# A nanobody against the plasmid stabilization protein ParE

The surface covered by this nanobody was a helical face of ParE, a plasmid stabilization system protein from Spirosoma, where aromatic and aliphatic side chains lay beside polar and charged ones. All structures and outcomes described here were computed, and none was measured.

Target: MDYTIAWSDEAKENYRLIALYLLDAFGFSVADKFTDTINSKLRILETMPFIGRRLDNLTAVRKLPLQPYNIIYYAVIERQVIVLNILDSRKIVVS

Starting binder: EVQLVESGGGLVQPGGSLRLSCAASGRTDGTYSMGWYRQAPGKGRELVAGINLPFDFTGYADSVKGRFTISRDNAKNTLYLQMNSLRPEDTAVYYCAFRKRPSDRGSDEIIIYWGQGTLVTVSS

The predicted pose of the binder on its target:
Amino acid sequence: MDYTIAWSDEAKENYRLIALYLLDAFGFSVADKFTDTINSKLRILETMPFIGRRLDNLTAVRKLPLQPYNIIYYAVIERQVIVLNILDSRKIVVS
Amino acid sequence: EVQLVESGGGLVQPGGSLRLSCAASGRTDGTYSMGWYRQAPGKGRELVAGINLPFDFTGYADSVKGRFTISRDNAKNTLYLQMNSLRPEDTAVYYCAFRKRPSDRGSDEIIIYWGQGTLVTVSS
């Protein structure tokens, strides 16, 4: 019925780096509310895992925006949504 | 439901130290953050230090950075605040807070549980 959420090690680490940036720039409350935003998106994916757009170059991978600048990259395997990464879209444009 | 019991407050001279404890019990599963807030007489309640779960990053108000340390003992489900180099302006009632994130699809409400508070007085 619902999908379960799993996190890759890379996704955990990049989330931590984003949270540390927000903590340093804007304080704990802003960084902590970023966790609320991620939780909200993951709850949507638990019931509607296919709403994210497929990547052109990696069609098994989907993306879902996190306002204003971050993107969740994930794959759906069996009954799991695997969070592959969370990246700042401004940083990934260079690559 | 989450219950929070603070302890460790008291009277201390400027430059002294105190360690506050907050024992959490009840339904503490899921994702949440915890923190220490304080309220001085005639002022609003302000965040002093917080800890995010599940990712365990910590943050501090500018006024306490380098002097206060928040930590958590998962086995005892207890939050600590080590307060060093205390100043008279640190005088306040200190509250433990448990900020529970919504886990169910049918609710987006954020629920904050508060302890009763513990008084810290810094005075010569």

Numbering ran sequentially along each chain, without an antibody scheme. Initially, the binder's CDR2 covered the target's Tyr15 and Phe28, while CDR3 reached Asp32, Asp36 and Arg43. Each mutant was made from, and compared with, the best design so far, called the incumbent.

1. With T31S and R101V, the predicted interaction suffered greatly. The binder's Thr31 in CDR1 had hydrogen-bonded to target Asn39, and its Arg101 in CDR3 had formed salt bridges with target Asp32 and Asp36. The mutant had no reliable pose. Losing the charge was a plausible cause, although the edits were not separated.

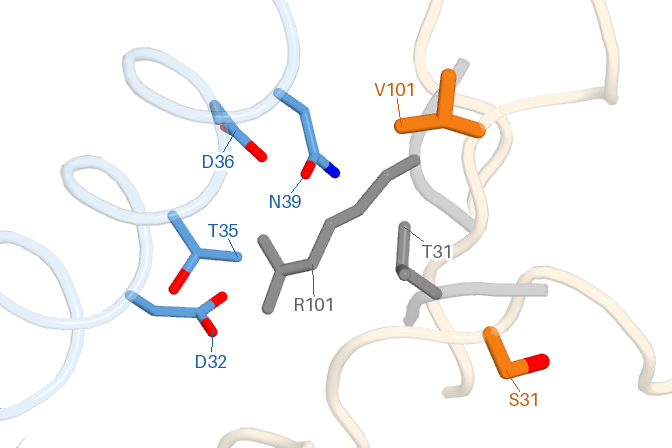
R101V and T31S overlaid on the earlier pose near target Asp32, Asp36 and Asn39, with old side chains gray, new ones orange and target residues blue. In every panel, a dashed line is a polar contact in that particular model; the text counts only contacts that most of the models share.

2. The R99H mutant's predicted binding fell far below the incumbent's. The binder's Arg99, in CDR3, had also paired with target Asp32 and Asp36. Histidine, shorter and mostly uncharged, probably could not replace it, and no dependable pose emerged.

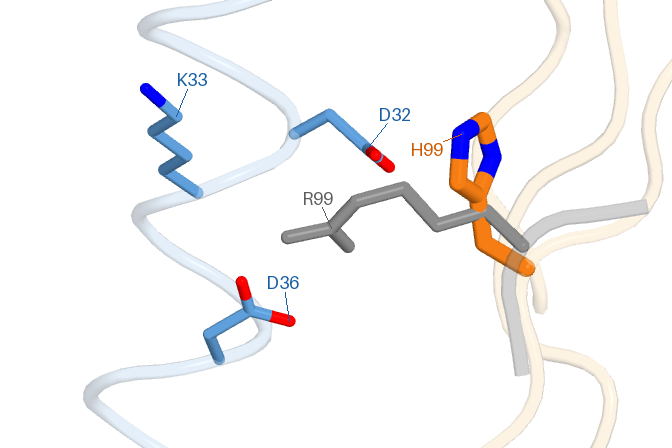
R99H overlaid on the earlier pose near target Asp32, Lys33 and Asp36.

3. Consider R101S with P102A, which greatly worsened predicted binding and left the pose uncertain. The binder's Pro102 had only grazed target Arg43, but may have stiffened CDR3. Removing binder Arg101 again suggested that its salt bridges mattered at this stage.

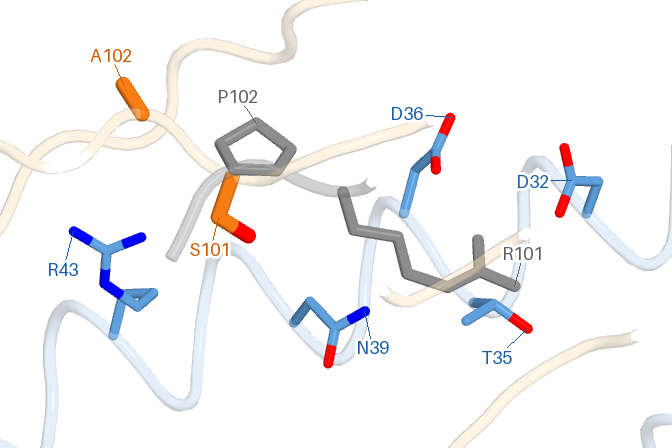
R101S and P102A near target Asp32, Asp36 and Arg43.

4. Versus the incumbent, G30S with F55L was predicted to bind far better, and both edits were carried forward. Binder position 30 had no lasting contact before or after. In CDR2, Phe55 had packed against target Trp7 and Tyr15, whereas Leu55 lay against Tyr15 and Thr35. The binder's Phe57 moved from target Tyr15 and Ala19 to Leu23, and its Thr31 lost the bond to Asn39. The smaller leucine may have let CDR2 settle better, though neither edit was tested alone.

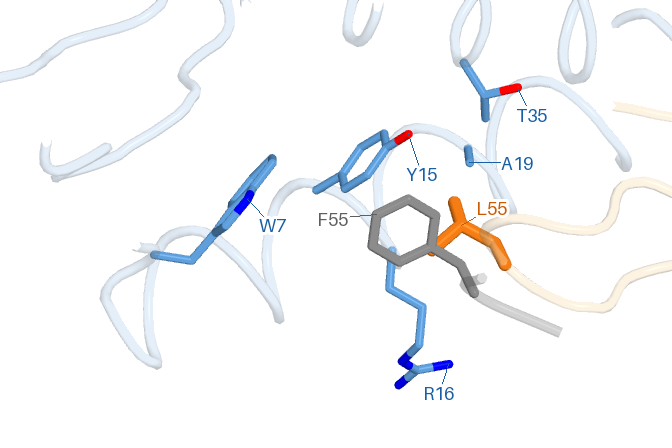
F55L near target Trp7, Tyr15 and Thr35.

5. With S33G and I110S, the modelled grip was far looser than before. The binder's Ser33 in CDR1 had hydrogen-bonded to target Asp32, and its Ile110 in CDR3 had brushed Asp36. Neither replacement kept a steady contact. The missing serine hydroxyl was a likely, but unisolated, cause.

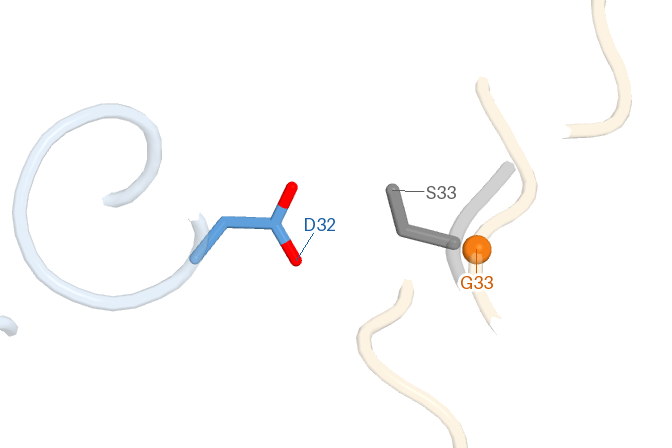
S33G beside target Asp32.

6. The D108E mutant performed on par with the incumbent in the predictions. The binder's Asp108, in CDR3, by now only skimmed target Ser40 and Arg43. The longer glutamate hydrogen-bonded to Ser40 without evident benefit, and Asp108 stayed.

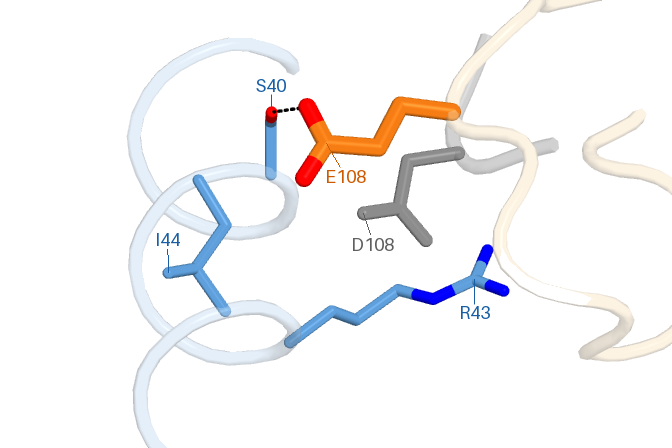
D108E near target Ser40, Arg43 and Ile44.

7. Under Y32F and G59N, the predicted interaction suffered badly, with no trustworthy pose. The binder's Tyr32 in CDR1 had lightly touched target Thr35, Asp36 and Asn39, and its Gly59 in CDR2 had sat near Leu23 and Phe28. Such faint contacts did not explain the result; a lost hydroxyl or new crowding might have contributed.

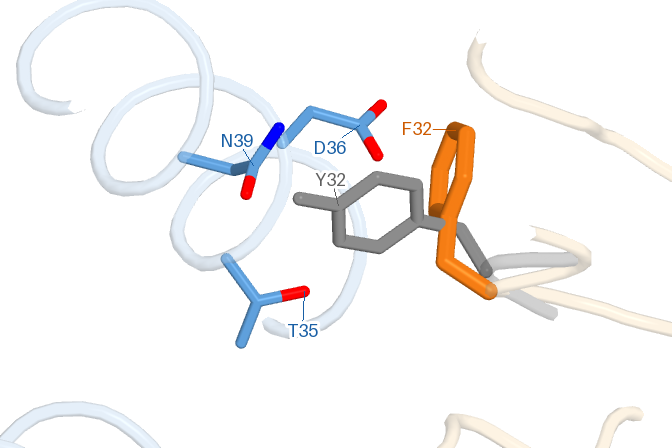
Y32F overlaid on the earlier pose near target Thr35, Asp36 and Asn39.

8. The F57L mutant's computed binding underperformed the incumbent's. The binder's Phe57, in CDR2, had packed against target Leu23, Phe28 and Ala31, while leucine met Ala19 and Leu20 instead. A broad aromatic ring apparently filled this hydrophobic patch better.

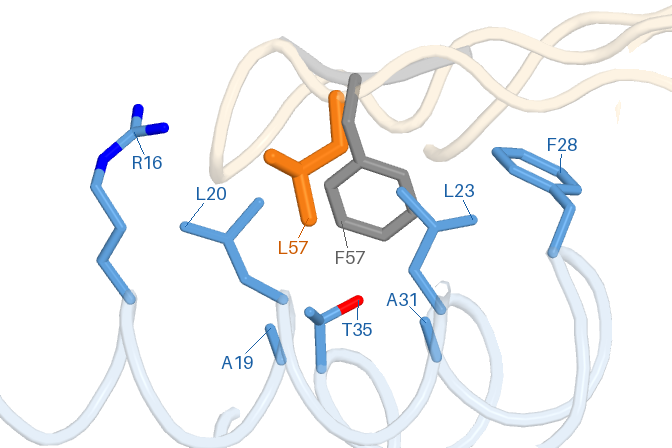
F57L among target Ala19, Leu20, Leu23, Phe28 and Ala31.

9. Consider R99K, which left predicted binding about the same. The binder's Arg99 now paired only with target Asp32. Lysine reached Asp36 too, and binder Tyr32 gained a hydrogen bond to that aspartate. Either long, positive side chain seemed adequate, and the incumbent stood.

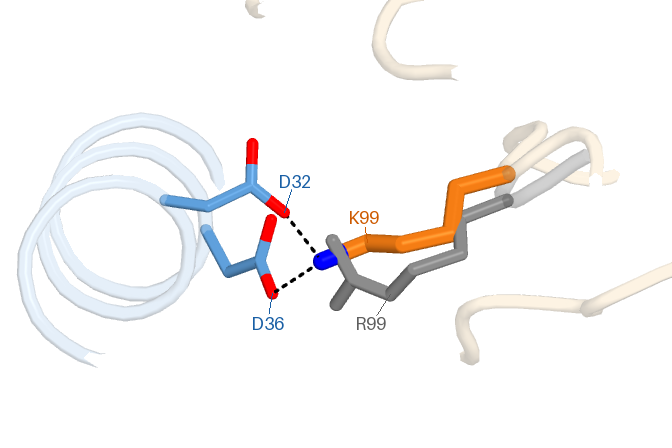
R99K beside target Asp32 and Asp36.

10. Versus the incumbent, F57Y was expected to bind far worse. The binder's phenylalanine had rested against target Leu23, Phe28 and Ala31, but the tyrosine mutant could not be placed with confidence. The added hydroxyl presumably fitted poorly in this nonpolar patch.

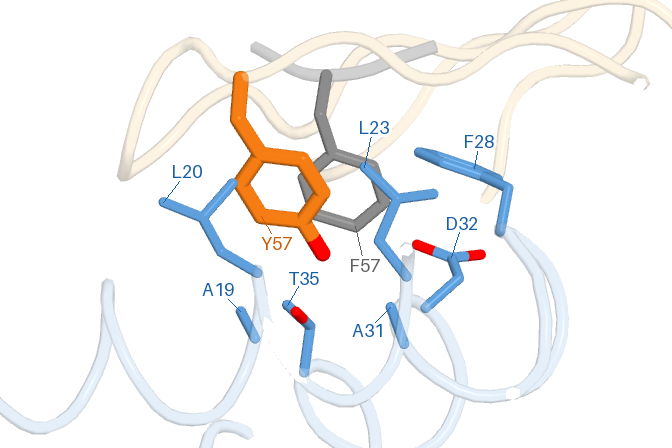
F57Y near target Leu23, Phe28 and Ala31.

11. The P54E mutant's predicted grip was tighter than before, and it became the incumbent. The binder's Pro54, in CDR2, had scarcely met target Tyr15 and Thr35. Glutamate hydrogen-bonded to Tyr15 and Asn39 and packed against Tyr15, so its reach and hydrogen-bond acceptors probably drove the gain. Elsewhere, binder Tyr32 bonded to target Asp36, Leu55 packed against Arg16, and binder Arg101 no longer lay close to the like-charged Arg43.

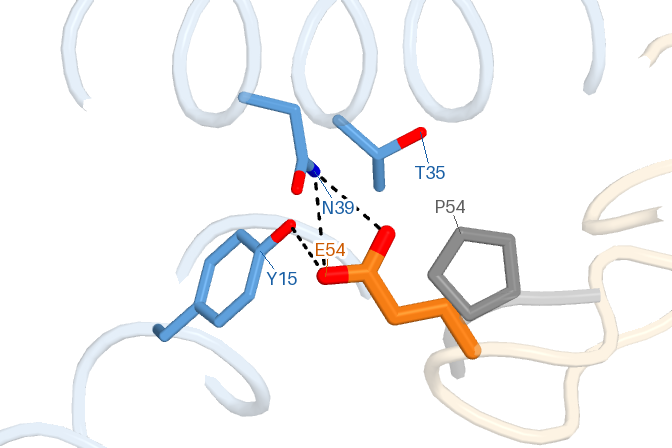
P54E near target Tyr15, Thr35 and Asn39.

12. The G59F and I110V mutant performed far worse than the incumbent in the modelling, yielding no credible pose. The binder's Gly59 had lain at the edge of target Leu23 and Phe28, and its Ile110 had packed against Asp36. As with asparagine earlier, a side chain at position 59 may have caused crowding, but shortening Ile110 could also have mattered.

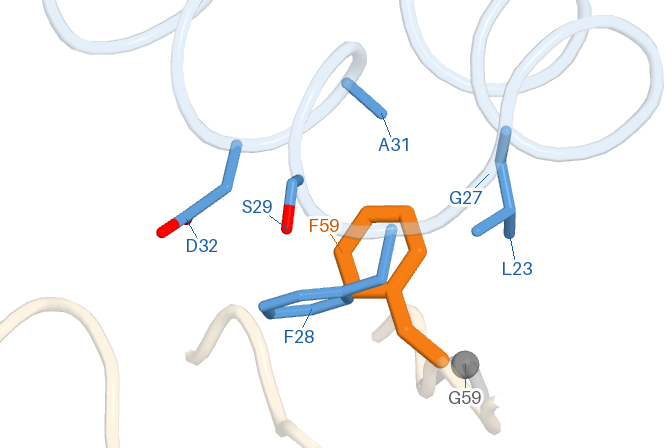
G59F overlaid on the earlier pose near target Leu23, Gly27 and Phe28.

13. With R99K and D108G, the predicted interaction benefited, and both edits were kept. The binder's Lys99 retained the arginine's salt bridges to target Asp32 and Asp36 and added packing against Asp36. Binder Asp108 had hardly reached target Ser40, whereas Gly108 bonded to it through the backbone. The backbone bonds from binder Pro102 and Ser107 to target Arg43 gave way to one from Ser103. Since R99K alone had been neutral in an earlier background, glycine's flexibility may have helped, but it was never isolated.

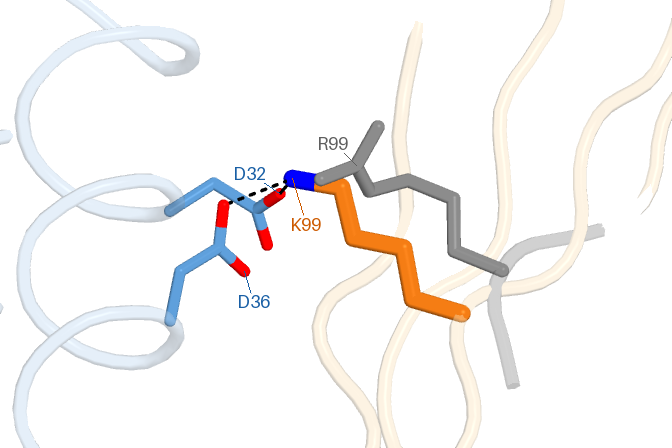
R99K with target Asp32 and Asp36.

14. The S33Q mutant's predicted binding fell short of the incumbent's. Like serine, glutamine hydrogen-bonded to target Asp32, but the binder's Asn52 lost its own bond there, and its Phe57 slid from target Ala31 toward Ala19 and Leu20. The longer side chain seemed to preserve its contact at its neighbors' expense.

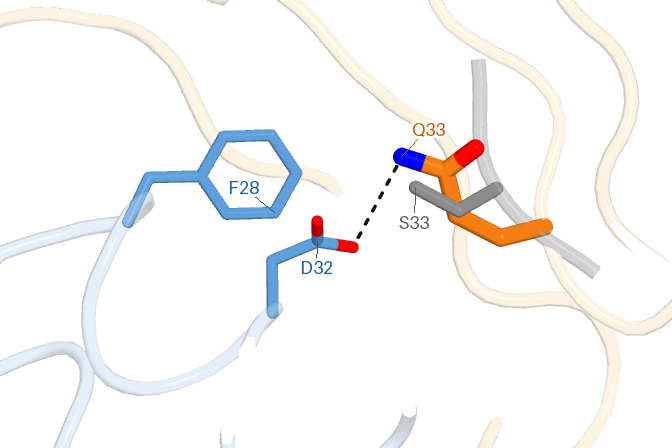
S33Q near target Phe28 and Asp32.

15. Consider G50W with G108N, which sharply worsened computed binding. In CDR2, the binder's Trp50 packed against target Phe28, which glycine had only grazed, and position 108 traded its backbone bond to target Ser40 for a hydrogen bond to Thr47. The pose shifted, parting binder Ser33 from target Asp32, and binder Asn52 from Asp32 and Thr35. Tryptophan's bulk was a plausible culprit.

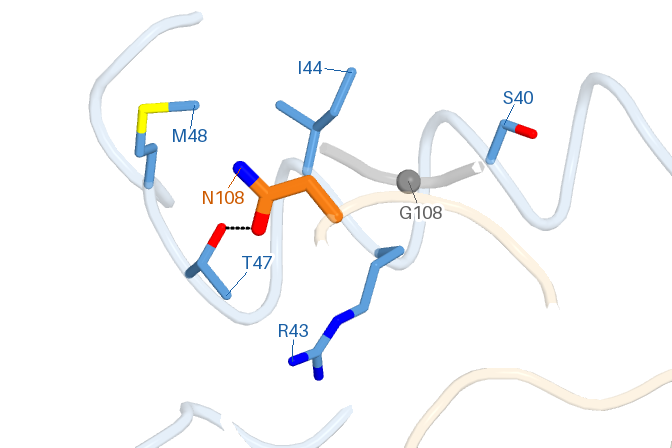
G108N near target Ser40, Arg43 and Thr47.

16. Versus the incumbent, K99F with S103Y was predicted to bind worse. The binder's Phe99 made no lasting contact where lysine had bridged target Asp32 and Asp36. Its Tyr103 lost serine's backbone bond to target Arg43, although Pro102 regained one, and binder Tyr32 lost its bond to Asp36. The result fitted a preference for positive charge at position 99, without isolating it.

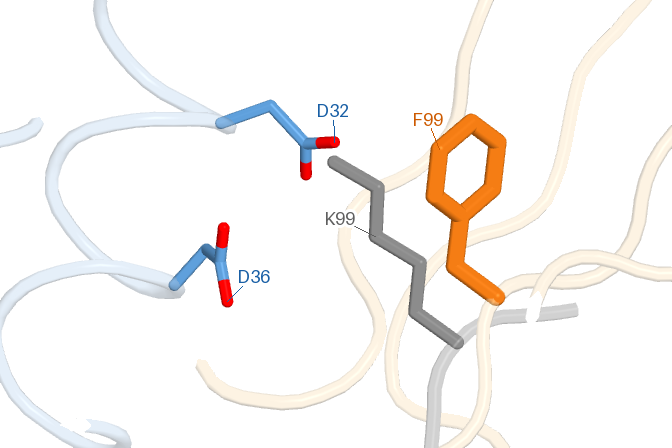
K99F beside target Asp32 and Asp36.

17. With R101L and R105P, the modelled grip was about as tight as before, so the incumbent remained. By now the binder's Arg101 hydrogen-bonded to and packed against target Asn39, with no salt bridges; leucine packed against Asn39 and Arg43. Binder Arg105 had just brushed Arg43, while proline met target Met1. The charge at position 101 had apparently become dispensable as the interface changed.

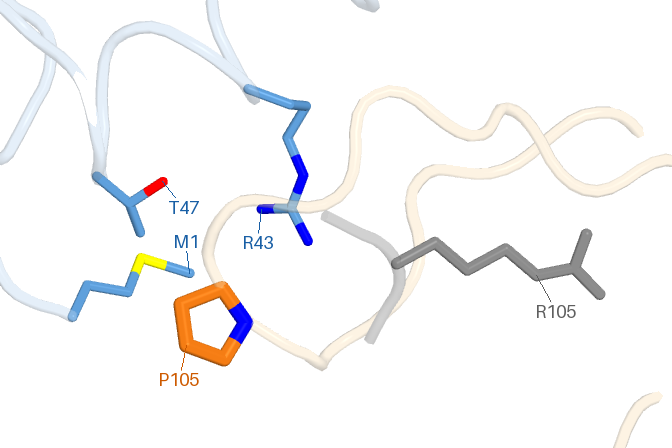
R105P near target Met1, Arg43 and Thr47, with the old binder overlaid on the new pose.

18. The G50S mutant performed far worse than the incumbent in the predictions. The binder's glycine had barely met target Phe28, and serine only skimmed Phe28 and Asp32. Yet, as with tryptophan, binder Ser33 and Asn52 lost their hydrogen bonds to target Asp32, and Asn52 its bond to Thr35. Even a small side chain here seemed to disrupt that network.

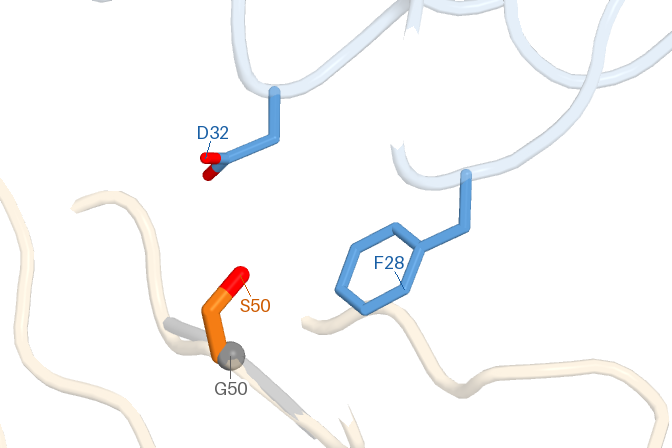
G50S near target Phe28 and Asp32, with the old binder overlaid on the new pose.

The best design overall was mutant 13, carrying G30S, P54E, F55L, R99K and D108G. It had a confidently modelled interface and was predicted to bind far better than the starting nanobody.

Final binder: EVQLVESGGGLVQPGGSLRLSCAASGRTDSTYSMGWYRQAPGKGRELVAGINLELDFTGYADSVKGRFTISRDNAKNTLYLQMNSLRPEDTAVYYCAFKKRPSDRGSGEIIIYWGQGTLVTVSS

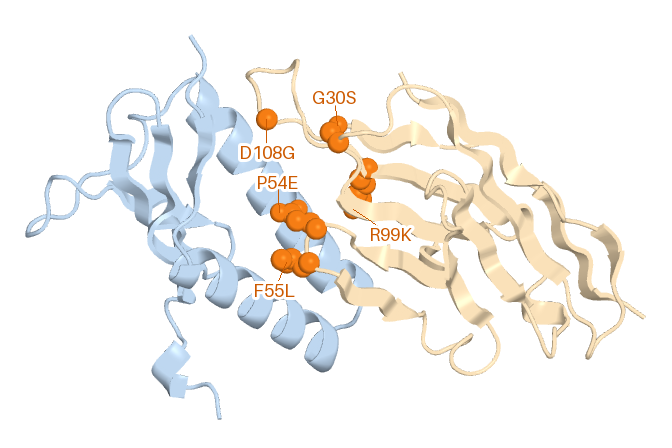
The final complex, with the target pale blue, the binder pale orange and side chains that differ from the start as orange spheres.

On the target's hydrophobic side, the predictions favored phenylalanine at binder position 57, against Leu23, Phe28 and Ala31, over leucine or tyrosine. Near target Tyr15, they favored glutamate at binder position 54, which also reached Asn39, and probably leucine at 55.

At the target's acidic pair, Asp32 and Asp36, they favored lysine or arginine at binder position 99, supported by hydrogen bonds from binder Tyr32, Asn52 and a compact Ser33. Toward target Ser40 and Arg43, the preferred design used CDR3 backbone bonds, with glycine at 108, while binder positions 101 and 105 eventually tolerated nonpolar residues.

The predictions argued against removing the charge at binder position 99, lengthening Ser33 or giving Gly50 a side chain. More tentatively, since the edits came in pairs, they also favored keeping binder Gly59 and Ile110. New contacts did not compensate when the hydrogen bonds around target Asp32 were lost.